Mutational analysis of a minibinder against a fungal target

The target was a 4'-phosphopantetheinyl transferase domain-containing protein from Microdochium, possibly represented by a single domain.

Target sequence: MLPLSIGNDICHIPRIIKILRAQHGSRFVHRILTKQETLQPRAQSVLQCILAAETKSTQTGPDAPGRKDELRKAAEYIAGRFAAKEAAIKAHPQHNLTYHQIEIQRLKMPTKASPAPDEPSGQTMDDPRSSGPPVAKISPGNGQDPSFASVSISHDGEYAMAVCLSSASSST

Starting minibinder: SKAELRAERRFLKRNLARLKRARREVKKNGDPKDPATQRELRYLAAMIEDDREGLREIEEALQ

Structure prediction before any mutation:
């Protein structure tokens, strides 16, 4: 019996871009994200971007730079969350986890240091720190209490990847 | 494109299989008279139907 269970996943960001641009891109997001996750301001911004791109994508003229950058950033966000949930599923083989039984959260970190961004207008933020390390909240249902698993998410170039680590929980 | 549709089809089939396994586990382990179990089964049924609808749309588009 191993003391830890590990899962990983690699996600190709351009493939996510194509899904999000398609006529049913927002449906994909709702399959992956929990309802609580979609209520977060960043996820709302992502959904707005996807819906705007979907309605305008029937015209494929030269892309305005800001529009393509917005869709790519949205795809990076979704690809990271998708990879993290796939990693979490693999790290919990004893559960038949679905995407909605996994919520990616950021741990709240003490913010003693000033986290002001370099932007001139500054950001007003006191949300649960999205800058803290991510964790996966696992809610298997059936009356079991939620548990938490460590997650690490990175993206570089065309790929997002995630690793999930959980305690091996073979009960006696 | 058809390649994109086939990729989405593979994703939906995998997700559907995952949902069906989750439903089997709830039916096996849950108390069928417990309202929480009944709610979970209704939720899984709705998610399963959504994926089946998506698959039907993809198969139609691949014709």
């Amino acid at each position: 019996m191993l003391p830890l269970s590990i899962g990983n996943d690699i996600c190709h960001i351009p493939r996510i871009i194509k899904i999000l641009r398609a006529q049913h891109g927002s449906r994909f997001v709702h399959r992956i994200l929990t309802k609580q996750e979609t209520l977060q301001p960043r996820a709302q911004s992502v959904l707005q971007c996807i819906l705007a791109a979907e309605t305008k994508s029937t015209q494929t003229g030269p892309d305005a730079p800001g529009r393509k950058d917005e869709l790519r950033k949205a795809a990076e966000y979704i690809a990271g969350r998708f990879a993290a949930k796939e990693a979490a599923i693999k790290a919990h083989p004893q559960h038949n986890l679905t995407y909605h039984q996994i919520e990616i959260q950021r741990l709240k970190m003490p913010t003693k240091a000033s986290p002001a961004p370099d932007e001139p207008s500054g950001q007003t933020m006191d949300d649960p720190r999205s800058s803290g390390p991510p964790v996966a909240k696992i809610s298997p249902g059936n009356g079991q209490d939620p548990s938490f698993a460590s997650v690490s998410i990175s993206h570089d170039g065309e790929y997002a990847m995630a690793v999930c680590l959980s305690s091996a929980s073979s009960s006696t | 494109s058809k390649a994109e549709l086939r990729a989405e089809r593979r994703f939906l089939k995998r997700n559907l299989a995952r949902l069906k396994r989750a439903r089997r586990e709830v039916k096996k382990n849950g108390d069928p008279k417990d309202p929480a179990t009944q709610r979970e089964l209704r939720y899984l049924a709705a998610m399963i139907e959504d994926d089946r609808e998506g698959l039907r749309e993809i198969e139609e588009a691949l014709q």

All structures and effects on binding described here were computed, and none was tested experimentally.

1. In a word, the prediction for R18Q+E57H was worse, far below the starting design that served as the reference. Arg18, on the binder's first helix, had formed a salt bridge with target Glu86, packed against Ile89 and Leu97, and hydrogen-bonded to Tyr99. Glu57, on its second helix, had paired with target Arg27. The candidate had no reliable pose, plausibly because both charge pairs were removed.

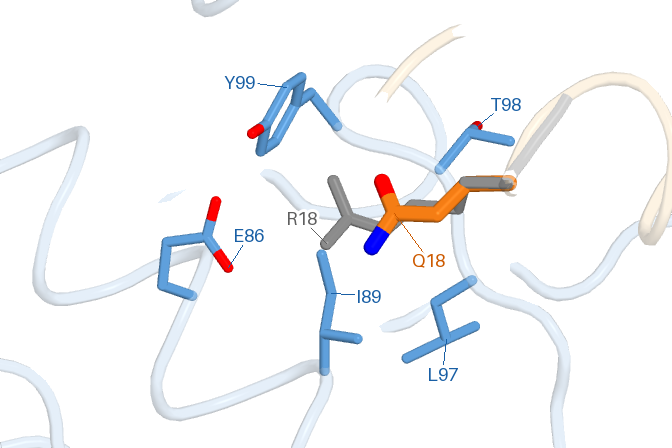
R18Q is overlaid on the reference pose near target Glu86, Ile89 and Tyr99, with the old side chain gray, the new one orange and target residues blue. Throughout, dashed lines are the polar contacts of just the one model drawn; a bond that most other predictions lack is treated as absent in the text.

2. L12E+R18W+E40L pushed predicted binding sharply downward, leaving no dependable placement. Binder Leu12 had rested against target Arg31, while Glu40 had only grazed Gln101, Pro140 and Gly141. Tryptophan could not reproduce the salt bridge of binder Arg18, a possible cause that was not isolated.

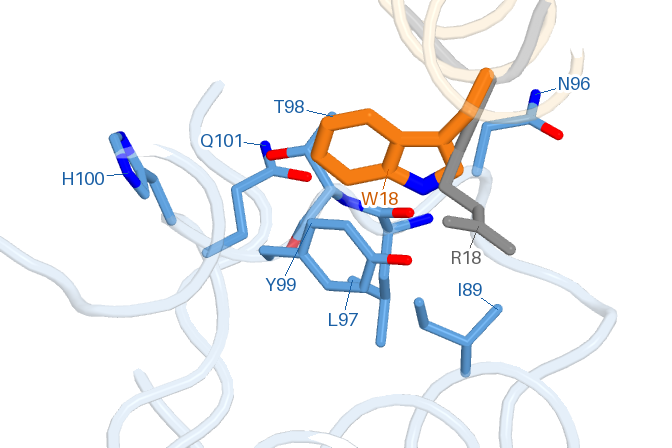
R18W is overlaid on the reference pose near target Ile89, Leu97 and Tyr99.

3. With A7T+N15D+R18Q, the modelled complex seemed far more loosely bound, and its geometry was uncertain. Binder Ala7 had brushed target Arg15, and binder Asn15 had packed against Tyr99. Loss of Arg18, common to every candidate thus far, was the likeliest explanation.

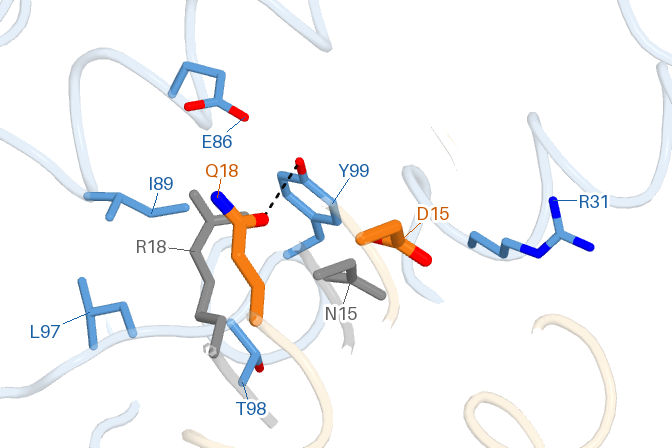
R18Q and N15D are shown with target Arg31, Glu86 and Tyr99.

4. The predicted effect of R10Q+D50E was essentially neutral, so the reference was retained. Binder Arg10 had no stable contact, and Gln10 merely skimmed target Arg15. Lengthening binder Asp50 to glutamate reduced its salt bridge with target Arg31 to a marginal contact, suggesting that this pairing was dispensable here.

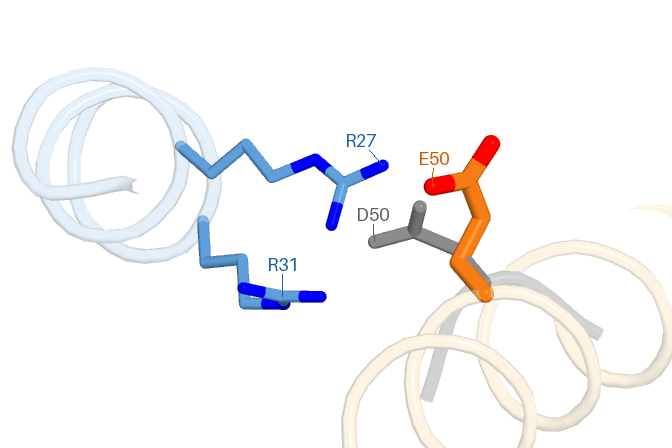
D50E is shown with target Arg27 and Arg31.

5. A7V+E8S drove predicted binding strongly upward and became the reference. On the first helix, Ala7 and Glu8 had only glanced target Arg15 and Arg31, respectively. Val7 now packed against Arg15 and Ile19, and Ser8 against Ile19, so compact side chains appeared to suit this partly nonpolar patch. Elsewhere, binder Glu4 lost its salt bridge with target Lys18 but reached Arg21, while binder Asp50 and Glu53 gained polar contacts with Arg27.

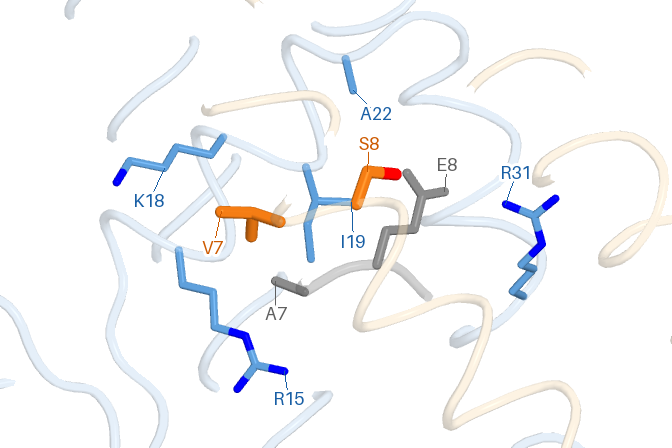
A7V and E8S are shown with target Arg15, Ile19 and Arg31.

6. With G30D+G54T+I58T, the complex was predicted to be much less tightly bound, and no convincing pose emerged. Gly30, in the binder's loop, had no persistent target contact, while Gly54 and Ile58 lay at the fringes of target Arg27 and Gln23. These contacts did not explain the decline, although replacing a loop glycine can strain a turn.

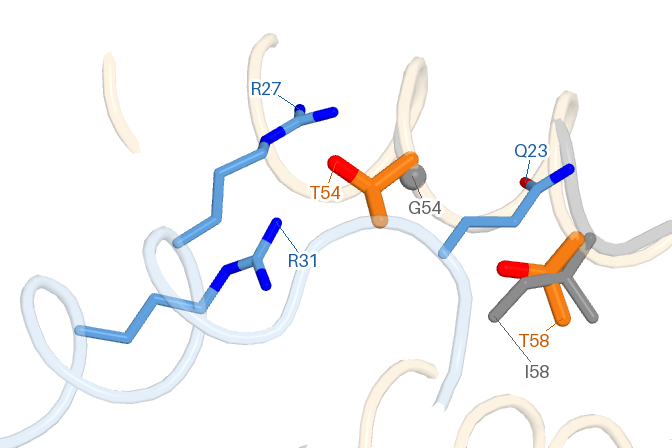
G54T and I58T are overlaid on the reference pose near target Gln23 and Arg27.

7. The prediction for E4W+E53K could be summed up as much worse. Binder Glu4 had packed against target Lys18 and Arg21 and formed a salt bridge with the latter, while Glu53 had paired with Arg27. Removing both acids, and placing lysine near an arginine, may explain why the candidate could not be docked reliably.

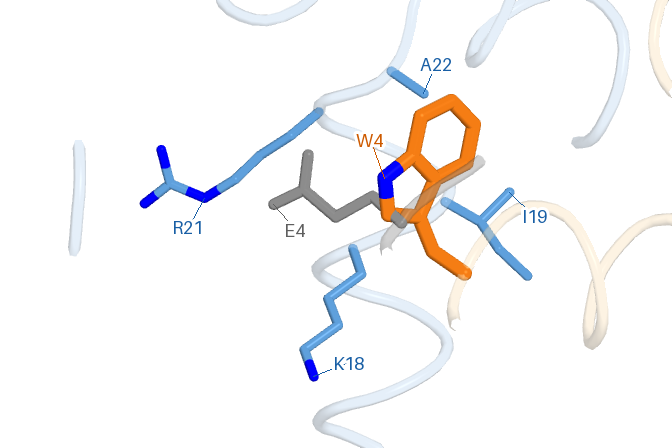
E4W is shown with target Lys18, Ile19 and Arg21.

8. E4D+E40N sent predicted binding steeply downward, and the binder adopted a different pose. Position 4 left target Lys18 and Arg21 to pair with Lys108, while position 40 moved from the edge of Gln101 to graze Ile6, Asn8 and Val163. The contacts did not reveal why such modest mutations relocated the binder.

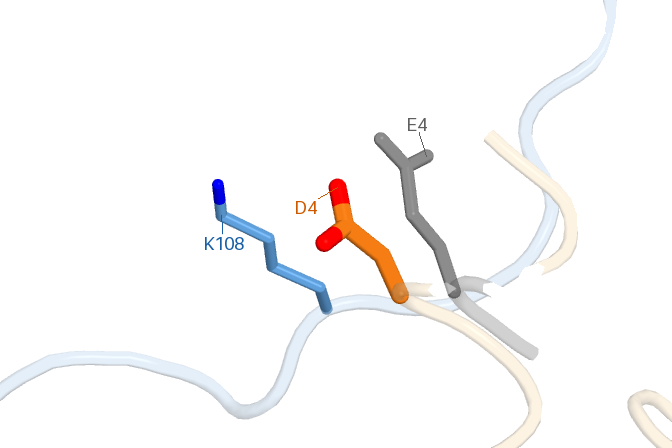
E4D is shown near target Lys108, with the earlier binder overlaid on the new pose.

9. With S8N+N15K+E25I, the modelled association seemed far weaker and had no trustworthy pose. These first-helix positions had packed against target Ile19, Tyr99 and Asn96, respectively. Lys15 may have been repelled by nearby target Arg31, though its contribution could not be separated from the others.

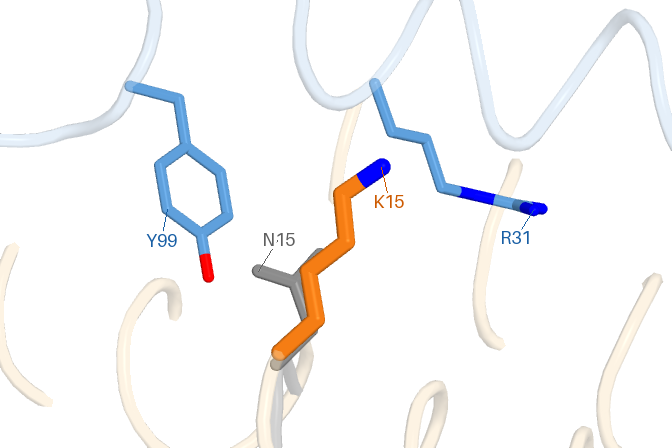
N15K is overlaid on the reference pose near target Arg31 and Tyr99.

10. In brief, Q38K+E40N was predicted to be far worse. Binder position 38 made no lasting contact as either residue. The pose changed again, with Asn40 leaving the vicinity of target Gln101 to hydrogen-bond to Asn8. The original contacts were too slight to account for this result.

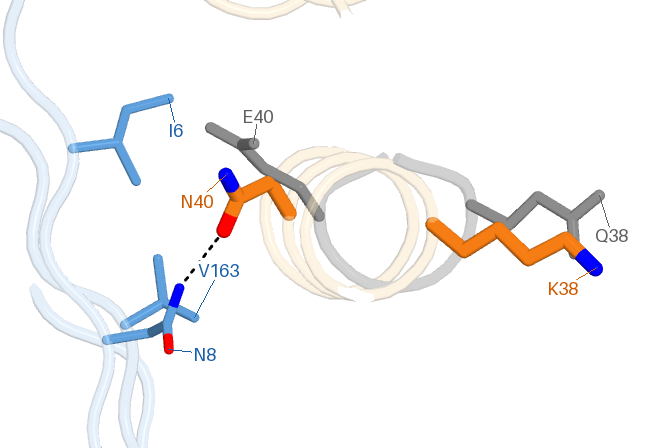
E40N and Q38K are shown with target Ile6, Asn8 and Val163, with the earlier binder overlaid on the new pose.

11. R18K+M47Q+E53Y lowered predicted binding greatly and yielded no credible pose. Binder Met47 had packed against target His100, and Glu53 had paired with Arg27. Lysine preserved the charge of binder Arg18 but lacked its broad guanidinium group, which may have been needed to engage target Glu86 and Tyr99 together.

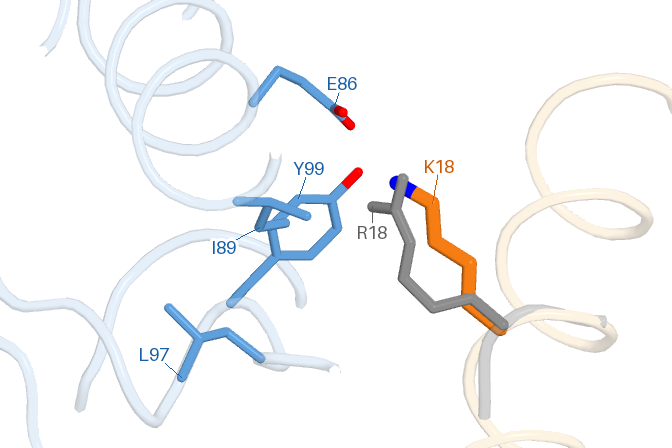
R18K is overlaid on the reference pose near target Glu86, Ile89 and Tyr99.

12. With E4R+V7I+S8R, the predicted complex seemed much looser, and the binder's position was unresolved. These residues had faced target Arg15, Lys18, Ile19 and Arg21. Introducing arginines against so basic a surface probably caused repulsion, while the effect of the larger Ile7 remained unknown.

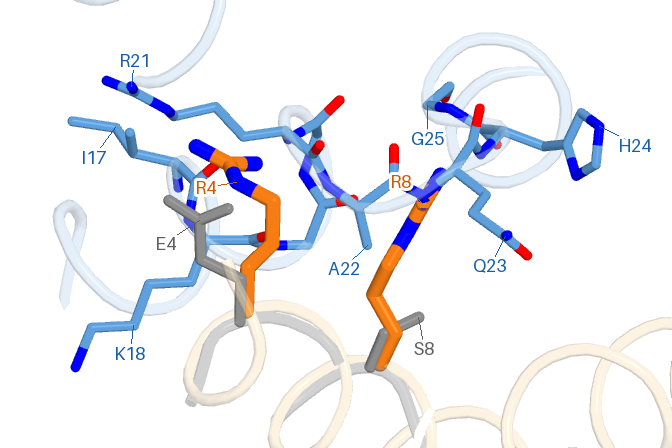
S8R and E4R are overlaid on the reference pose near target Lys18, Ile19 and Arg21.

13. The computed verdict on E4W+M47Q was markedly worse. Binder Gln47 kept methionine's packing against target His100 and added a hydrogen bond. Trp4, however, made no sustained contact, forfeiting Lys18 and Arg21, and binder Ser8 left Ile19. The cost therefore seemed to arise at the start of the first helix.

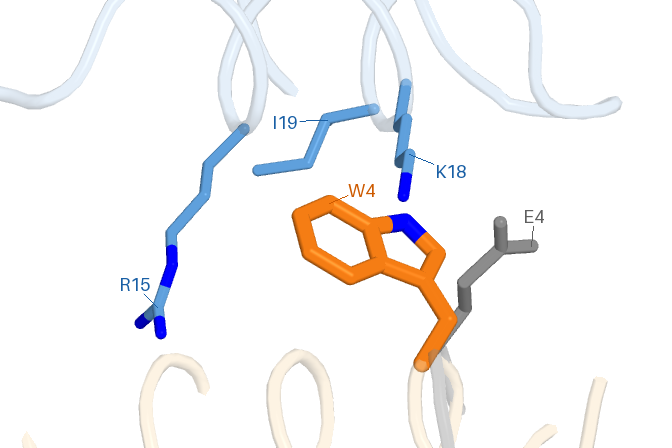
E4W is shown near target Arg15, Lys18 and Ile19, with the earlier binder overlaid on the new pose.

14. E4D+M47D+G54T moved predicted binding upward and became the reference. Binder Asp4 preserved glutamate's contacts with target Lys18 and Arg21, and Asp47 replaced packing on His100 with a hydrogen bond. Where glycine had offered little, Thr54 packed against target His24 and Arg27 and hydrogen-bonded to the latter, as its methyl and hydroxyl groups permit. Binder Arg21 and Glu40 gained packing on target Asn96 and Gly141, whereas Ser8 loosened from Ile19 and Tyr43 left His100. E4D and G54T had each appeared in poorer candidates, so their value evidently depended on context.

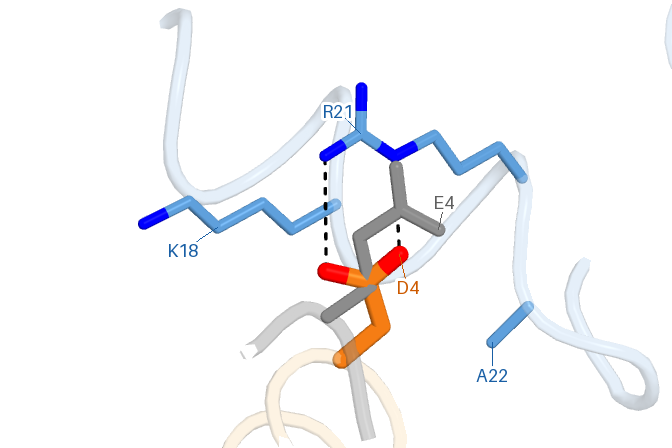
E4D is shown with target Lys18, Arg21 and Ala22.

15. With N15D+E40N, the modelled complex seemed more tightly bound, and this candidate became the reference. Binder Asp15 retained packing against target Tyr99 and added packing and a salt bridge with Arg31, consistent with a preference for negative charge there. Asn40 stayed against target Gly141 and hydrogen-bonded to its backbone, replacing glutamate's bond to Gln101. Binder Arg21 lost its packing on Asn96. Both mutations had occurred in unfavorable combinations, and neither could be credited alone.

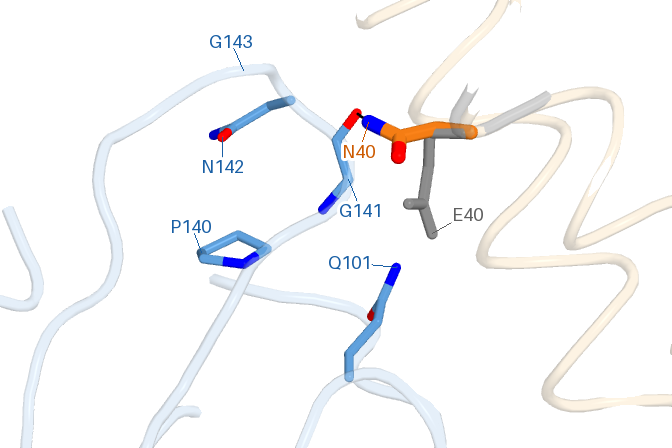
E40N is shown with target Gln101, Pro140 and Gly141.

16. In a word, the prediction for D4E+S8Y was neutral, and the reference stood. Binder Ser8 had only skirted target Ile19 and Ala22, whereas Tyr8 packed against Ile19, His24 and Phe28 and hydrogen-bonded to the backbone of the latter two. Glu4 kept Lys18 but lost Arg21, and packing on His24 passed from binder Thr54 to Glu57. The gains and losses may have cancelled.

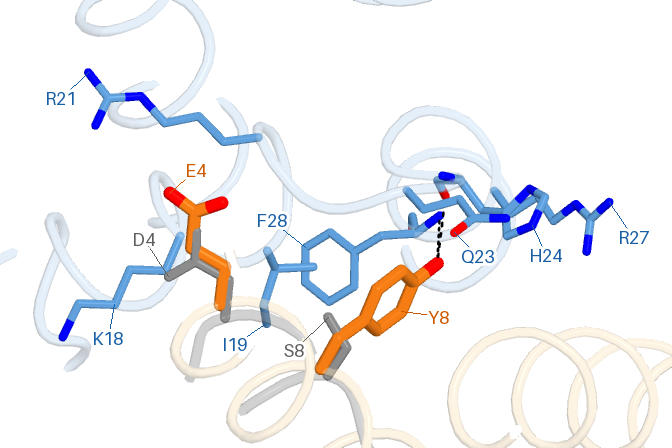
S8Y and D4E are shown with target Lys18, Ile19, Arg21, His24 and Phe28.

17. E25T+D51Y+E57T pushed predicted binding far downward, leaving no secure pose. Binder Glu25 had hydrogen-bonded to the side chain and backbone of target Asn96, Asp51 had paired with Arg31, and Glu57 had engaged His24 and Arg27. The neutral replacements could not form salt bridges, and the threonines probably lacked the necessary reach.

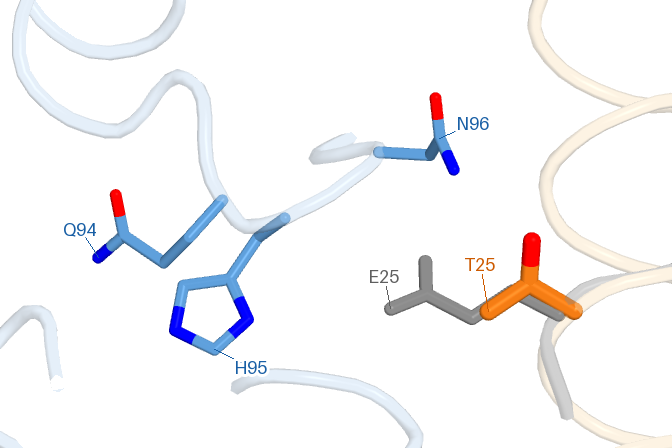
E25T is overlaid on the reference pose near target Gln94, His95 and Asn96.

The best design was candidate 15, which carried E4D+A7V+E8S+N15D+E40N+M47D+G54T. It had a confidently modelled interface and was predicted to bind far better than the starting design.

Final minibinder: SKADLRVSRRFLKRDLARLKRARREVKKNGDPKDPATQRNLRYLAADIEDDRETLREIEEALQ

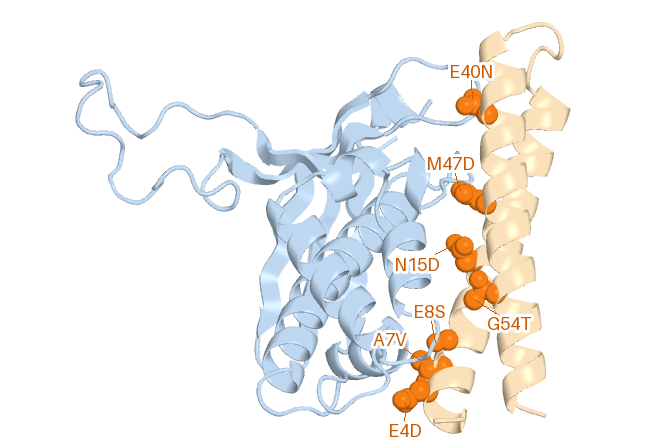
The final complex is shown with the target pale blue, the binder pale orange and side chains differing from the start as orange spheres.

Overall, the predictions favored a binder with a hydrophobic anchor surrounded by complementary charges. Binder Phe11, never mutated, packed against target Phe28, Arg31, Ile32, Phe82 and Tyr99. Binder Arg14 and Arg18 paired with target Glu86, and every candidate replacing Arg18 fared far worse, albeit always alongside other mutations. The target's basic residues favored acids: binder Asp4 at Arg21, Asp15, Asp47, Asp50 and Asp51 around Arg31, and Glu57 at Arg27. Compact side chains suited binder positions 7 and 54, with valine against target Ile19 and threonine against His24 and Arg27, while position 8 tolerated serine or tyrosine. Polar Glu25 and Asn40 secured the target loops at Asn96 and Gly141. The models argued against replacing Arg18, placing tryptophan at position 4, removing several interface acids together, or directing positive charge toward the target's basic surface.